# Mutating a minibinder against a secreted Pseudomonadota protein

The target is a secreted protein from Pseudomonadota, or possibly one domain of it.

Target sequence: MRRLLSTAAIIAIGLTPLAAKPAAAQGYQIDCAILLCLAGGWPPSVPCARARAEFIRRITPWPVEPPLQIWRCPMRAEFEAPNPVERLYRLAGFNPGPAVSLPRERETLQLAQAVGRAADIDVTDPAFNFIRSIDVFQVTARQREGRDDCNRYASVRRGTYDQDGQFRWQNSSISALPPAFRGAERYGQNCPDIWVRAVFVDWEDFEGTYGFEQVNY

Starting binder sequence: MSAFEKFLRILRRLMRNNPNYREFFRELQDELLEMMEEDEGDEDFFELLYLFFRLRHFYRRRFKRRRQ

Every structure and outcome here is computed, by predicting the complex and assessing its interface, and none is measured.

## Leu8 to Phe, Arg9 to Glu, Phe46 to Lys

Q: In the starting binder, our baseline, Leu8 touches the target's Leu88, Leu91 and Ala92, Phe46 touches its Tyr28 and Pro74, and Arg9 has no steady partner. Could these mutations boost affinity?

A: No, predicted binding falls. Lys46 adds the target's Met75, but the binder shifts, Phe8 misses Ala92, and binder Arg12 loses its hydrogen bond to the target's Leu91 backbone. Poorer seating of helix 1 may be responsible.

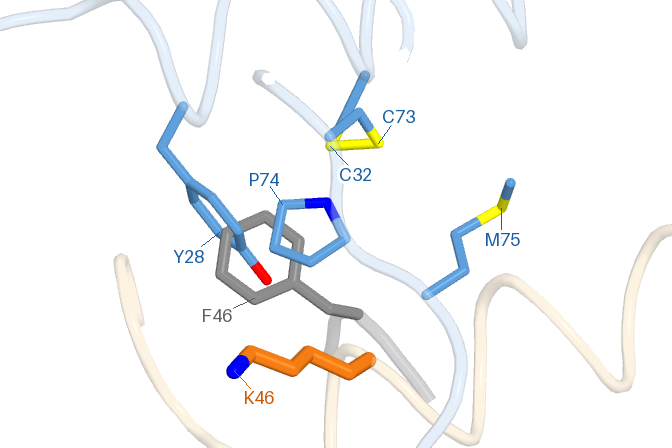
Phe46 to Lys near the target's Tyr28, Pro74 and Met75, with the old side chain gray, the new one orange and target residues blue. Only one of the repeated predictions is pictured each time, with dashes for its possible hydrogen bonds; a bond that most other predictions lack is treated as absent in the text.

## Phe45 to Ile, Phe58 to Arg

Q: In binder helix 3, Phe45 makes no lasting contact, while Phe58 meets the target's Val85, Pro103 and Glu107. Does this variant hold on as well as before?

A: No, it is predicted to hold less well. Arg58 reaches the target's Tyr89, Pro96 and Val100 instead, hydrogen bonding to the Pro96 backbone. The binder moves and its Arg12 loses its contacts, which may outweigh that bond.

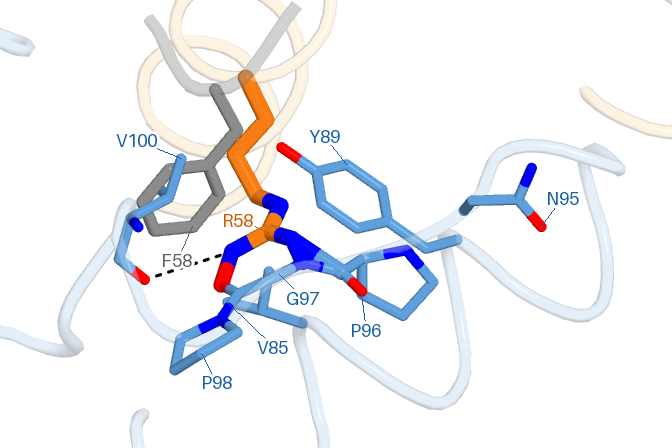
Phe58 to Arg near the target's Val85, Tyr89, Pro96 and Val100.

## Glu37 to Thr, Arg60 to His, Arg65 to Lys

Q: Binder Glu37 forms a salt bridge with the target's Arg50, Arg60 hydrogen bonds to its Phe206 backbone, and Arg65 grazes its Ser101. If the baseline acquires these mutations, which way does binding move?

A: Downward, the prediction says. His60 touches the target's Phe206 and Glu207, but the bridge and hydrogen bond disappear, as does binder Tyr21's bond to Glu207. These polar losses plausibly explain the decline.

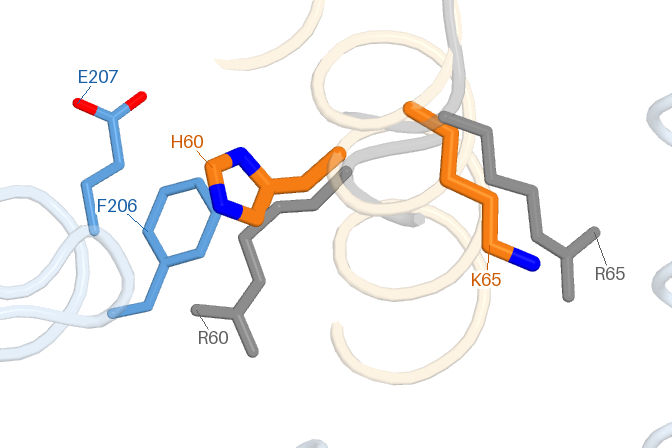
Arg60 to His and Arg65 to Lys, with the old binder laid onto the new pose and the target's Phe206 and Glu207 drawn.

## Met15 to Ser, Phe45 to Ile

Q: Binder Met15, in helix 1, rests on the target's Ala92 and Phe94, and Phe45 has no steady partner. Would these mutations strengthen the grip?

A: No, predicted binding stays roughly level, so the baseline stands. Ser15 still reaches the target's Phe94, and Ile45 stays unengaged. Neither large side chain seems essential here.

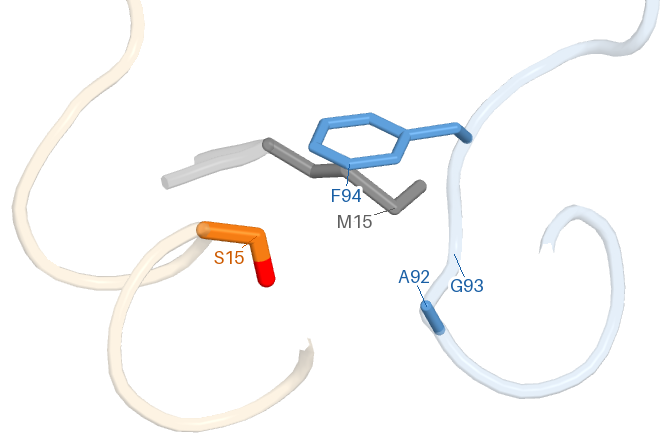
Met15 to Ser beside the target's Ala92 and Phe94.

## Leu8 to Phe, Leu11 to Tyr

Q: Binder Leu8 and Leu11 both lie against the target helix bearing Leu88 and Ala92, and Leu8 also touches its Leu91. Do these mutations make a weaker binder?

A: No, a far stronger one in prediction, and it becomes the baseline. The binder resettles, with Phe8 against the target's Leu88, Tyr89, Ala92 and Phe94, and Tyr11 on Leu88. Binder Glu47 gains a salt bridge to the target's Arg87. The rings may cover this hydrophobic patch better together, since Phe8 in the earlier variant with Leu11 reaches neither Tyr89 nor Phe94.

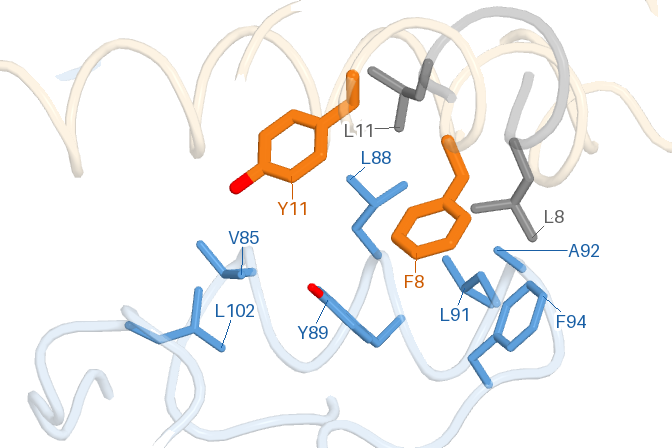
Leu8 to Phe and Leu11 to Tyr by the target's Leu88, Tyr89, Ala92 and Phe94.

## Arg12 to Lys, Arg54 to Leu

Q: Binder Arg12 now only brushes the target's Tyr89, while Arg54 touches its Pro84 and Ala127 and pairs with its Glu107 and Asp125. Could these mutations boost affinity?

A: No, predicted binding drops sharply. Lys12 is unengaged, Leu54 meets only the target's Leu109, and the binder shifts. Leucine cannot form salt bridges, making it the likelier culprit.

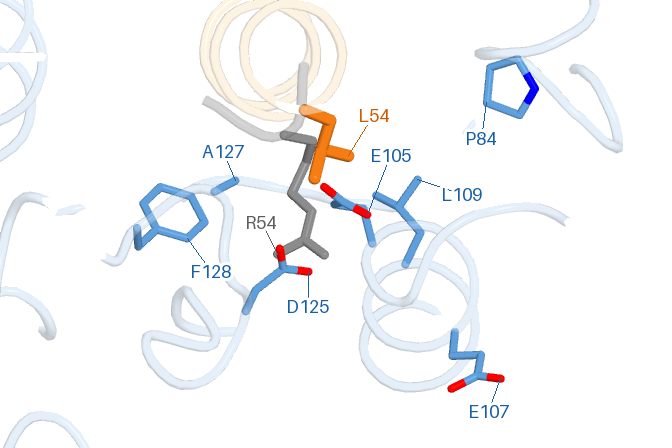
Arg54 to Leu near the target's Glu107, Leu109 and Asp125.

## Tyr11 to Leu, Phe46 to Tyr

Q: Binder Tyr11 sits on the target's Leu88, and Phe46 on its Cys32 and Pro74. Does this variant hold on as well as before?

A: No, it is predicted to hold far less well. Both positions keep those partners, and Tyr46 adds a hydrogen bond to the target's Gly27 backbone. Yet the binder moves and its Phe8 leaves the target's Tyr89, hinting that Tyr11 helps position helix 1.

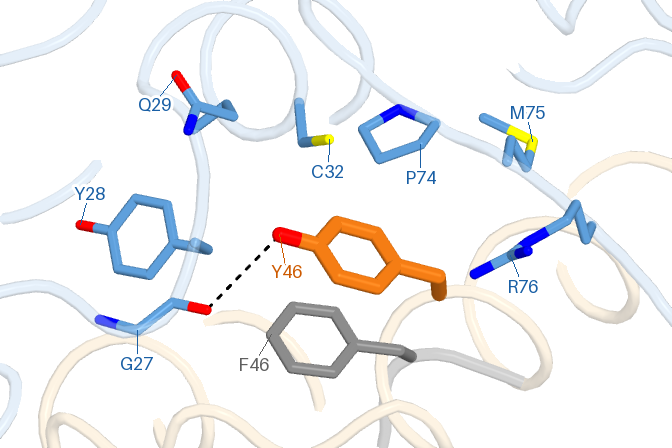
Phe46 to Tyr near the target's Gly27, Cys32 and Pro74.

## Tyr11 to Gly, Phe58 to Ala

Q: Binder Tyr11 touches the target's Leu88, and Phe58 its Asn83, Pro84, Val85 and Pro103. If the baseline acquires both mutations, which way does binding move?

A: Steeply downward, in prediction. Neither small residue holds a contact, and the shifted binder's Phe8 loses the target's Tyr89 and Phe94. Removing both rings probably costs packing, and glycine may also loosen helix 1.

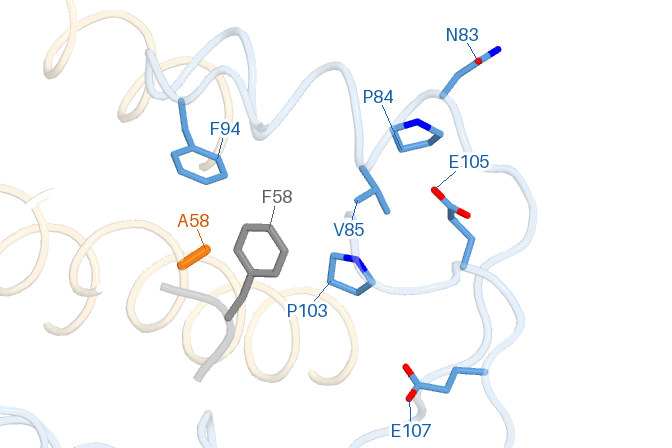
Phe58 to Ala near the target's Asn83, Pro84, Val85 and Pro103.

## Arg12 to Glu, His57 to Leu, Phe58 to Arg

Q: Binder Arg12 skims the target's Tyr89, His57 touches its Pro126 and Ala127, and Phe58 covers its Asn83, Pro84, Val85 and Pro103. Would these mutations strengthen the grip?

A: No, modelled binding stays about the same, and the baseline stands. Glu12 still skims Tyr89, Leu57 adds the target's Phe206, and Arg58 retains Pro84 and Val85. Arginine's long stem may partly replace the ring, or gains and losses may cancel.

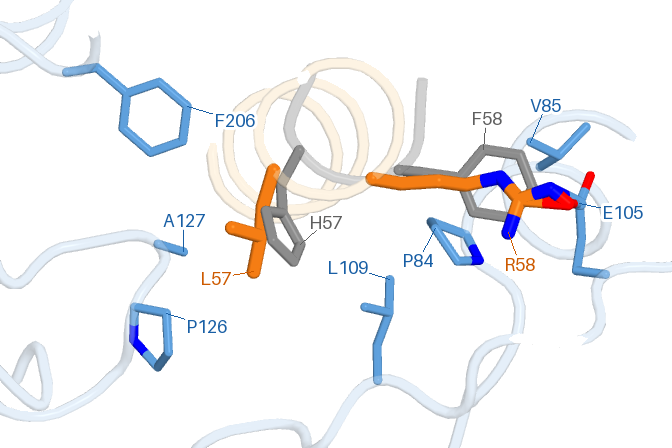
Phe58 to Arg and His57 to Leu near the target's Pro84, Val85, Pro126 and Phe206.

## Glu5 to Ala, Phe7 to Arg, Leu49 to Val

Q: Binder Glu5 touches the target's Ala92, Phe7 its Leu88, and Leu49 its Cys32, Leu36 and Met75. Do these mutations make a weaker binder?

A: Yes, far weaker by prediction. Ala5 and Arg7 lose contact, the shorter Val49 keeps only Met75, and the binder shifts. Thinner packing on two hydrophobic patches is the likely cause.

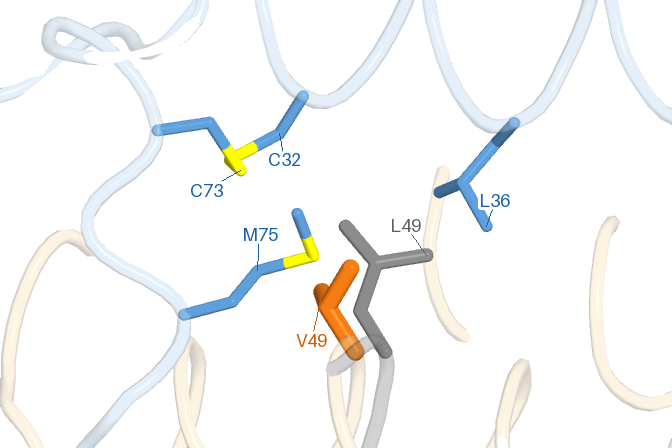
Leu49 to Val near the target's Cys32, Leu36 and Met75.

## Tyr21 to Trp, Phe53 to Met, Tyr59 to Met

Q: Binder Tyr21 hydrogen bonds to the target's Glu207, Phe53 nestles among its Leu35, Leu36, Met75, Phe128 and Phe130, and Tyr59 touches its Val85. Could these mutations boost affinity?

A: No, predicted binding falls greatly. Trp21 loses Glu207, and Met59 scarcely reaches Val85. Met53 keeps both target phenylalanines and adds Ala39, but loses its other partners. A ring may fill that cluster better, though all three mutations sacrifice contacts.

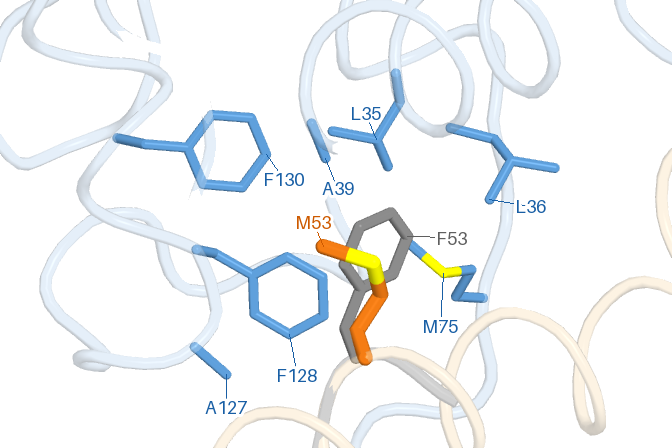
Phe53 to Met among the target's Leu35, Leu36, Met75, Phe128 and Phe130.

## Arg22 to Thr, Arg54 to Met, Phe58 to Ala

Q: Binder Arg22 touches the target's Glu207, Arg54 bridges to its Glu107 and Asp125, and Phe58 lies around its Pro84 and Val85. Does this variant hold on as well as before?

A: No, its predicted hold is much poorer. Thr22 and Ala58 lack steady partners, Met54 touches only the target's Phe128, and the binder moves. Losing charge pairing and bulk together probably unseats helix 3.

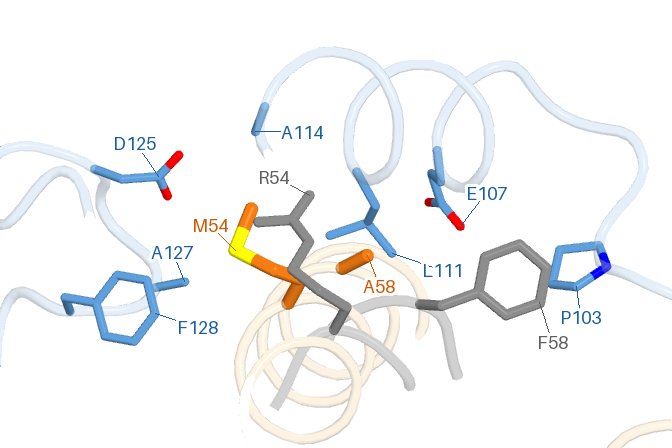
Arg54 to Met and Phe58 to Ala near the target's Pro103, Glu107, Asp125 and Phe128.

## Glu5 to Asp, Phe8 to Lys, Phe53 to Ile

Q: Binder Glu5 meets the target's Ala92, Phe8 its patch around Leu88 and Phe94, and Phe53 its cluster around Leu36 and Phe128. If the baseline acquires these mutations, which way does binding move?

A: Far downward, the model suggests. Asp5 loses contact, and Lys8 ends up on the target's Leu109 as helix 1 leaves Leu88. Ile53 touches only the target's Leu35, Ala127 and Phe128. Lysine's charge and isoleucine's short reach both seem ill-suited to these hydrophobic sites.

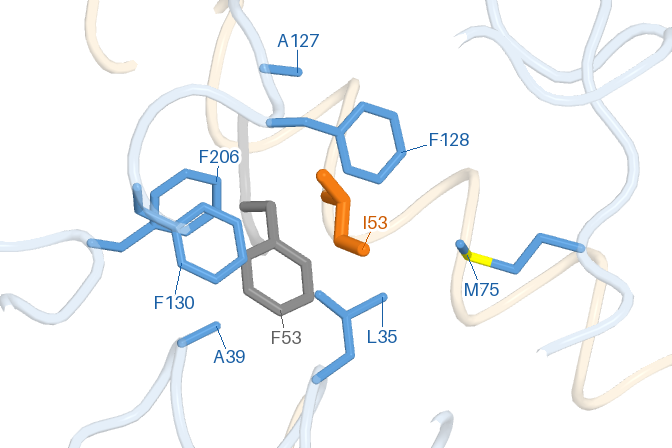
Phe53 to Ile near the target's Leu35, Ala127 and Phe128.

## Arg12 to Glu, Phe46 to Lys, His57 to Leu

Q: Binder Arg12 grazes the target's Tyr89, Phe46 touches its Cys32 and Pro74, and His57 its Pro126 and Ala127. Would these mutations strengthen the grip?

A: Yes, predicted binding strengthens, and this becomes the baseline. Glu12 hydrogen bonds to Tyr89, and Leu57 adds the target's Phe206. Lys46 touches the target's Pro74 and Met75 and forms a backbone-to-backbone hydrogen bond with its Arg76, which also gains a salt bridge from binder Glu47. Better seating against that loop may help, but Lys46 also appears in a poorer variant, so its value may depend on context.

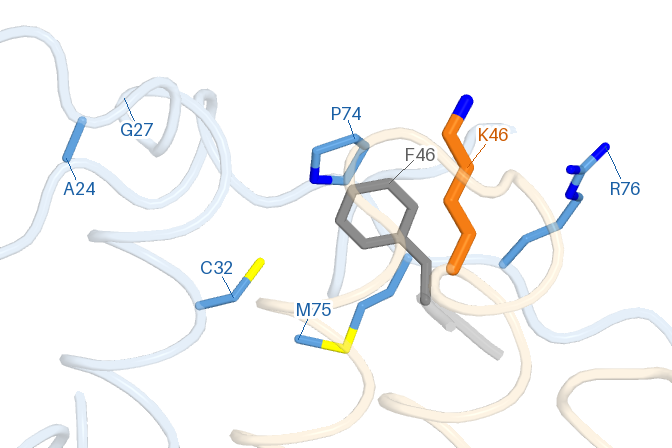
Phe46 to Lys beside the target's Pro74, Met75 and Arg76.

## Glu40 to Pro, Tyr50 to Ser, Phe52 to Tyr

Q: Binder Glu40, in a loop, brushes the target's Ala24 and Gln26, Tyr50 covers its Met75, Arg76, Ala77 and Phe128, and Phe52 touches its Leu36. Do these mutations make a weaker binder?

A: No, predicted binding is about unchanged, and the baseline stays. Pro40 remains peripheral and Tyr52 keeps Leu36. Ser50 hydrogen bonds to the target's Arg76 backbone, perhaps offsetting the lost packing.

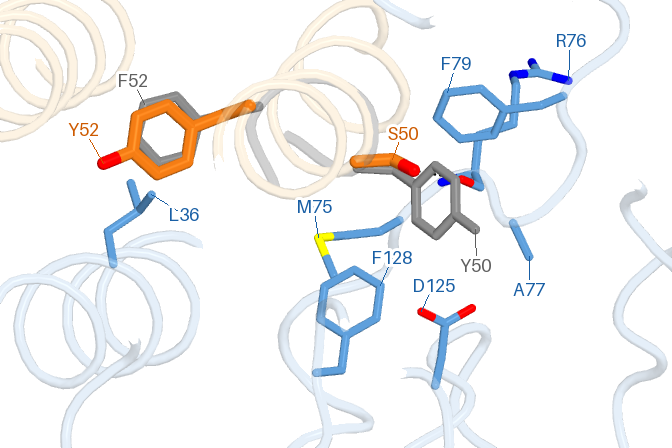
Tyr50 to Ser and Phe52 to Tyr near the target's Leu36, Met75 and Arg76.

## Tyr50 to Ser, Phe58 to Ile

Q: Binder Tyr50 spans the target's Met75, Arg76, Ala77 and Phe128, and Phe58 its Asn83, Pro84 and Val85. Could these mutations boost affinity?

A: No, predicted binding is far weaker. Ser50 touches only Met75, Ile58 meets the target's Pro84 and Leu111, and the shifted binder's Lys46 and Glu47 lose their bonds to Arg76. Since Ser50 is tolerated in the preceding variant, suspicion falls on Ile58 or the combination.

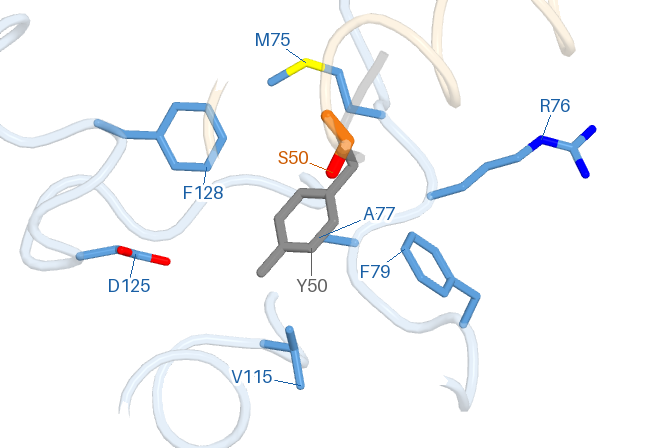
Tyr50 to Ser near the target's Met75, Arg76 and Phe128.

## What the target wants

The best design carries Leu8 to Phe, Leu11 to Tyr, Arg12 to Glu, Phe46 to Lys and His57 to Leu. It is predicted to bind far better than the start, with a confidently modelled interface.

Final binder sequence: MSAFEKFFRIYERLMRNNPNYREFFRELQDELLEMMEEDEGDEDFKELLYLFFRLRLFYRRRFKRRRQ

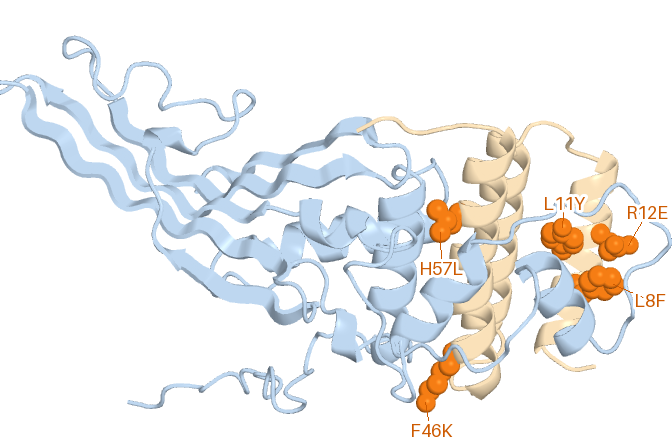
The whole final complex, with the target pale blue, the binder pale orange and the side chains that differ from the start as orange spheres.

The predictions favor aromatic residues at binder positions 7, 8 and 11, against the target's Leu88 patch. On helix 3, they favor Leu49 and Phe53 against the target's Leu36 and Met75, and a large side chain at 58 over its Pro84 and Val85.

Around that packing, they favor binder Arg54 facing the target's Asp125, Glu37 facing its Arg50, Tyr21 bonding to its Glu207, and Arg60 bonding to its Phe206 backbone. Binder Glu12, Lys46 and Leu57 help as a set, while positions 15, 40, 45 and 52 appear more forgiving.

Because the mutations come in groups, each preference is an inference. The predictions argue against shrinking binder positions 11, 49 or 53, placing alanine or isoleucine at 58, putting a positive charge at 7 or 8, and removing the charge at 54.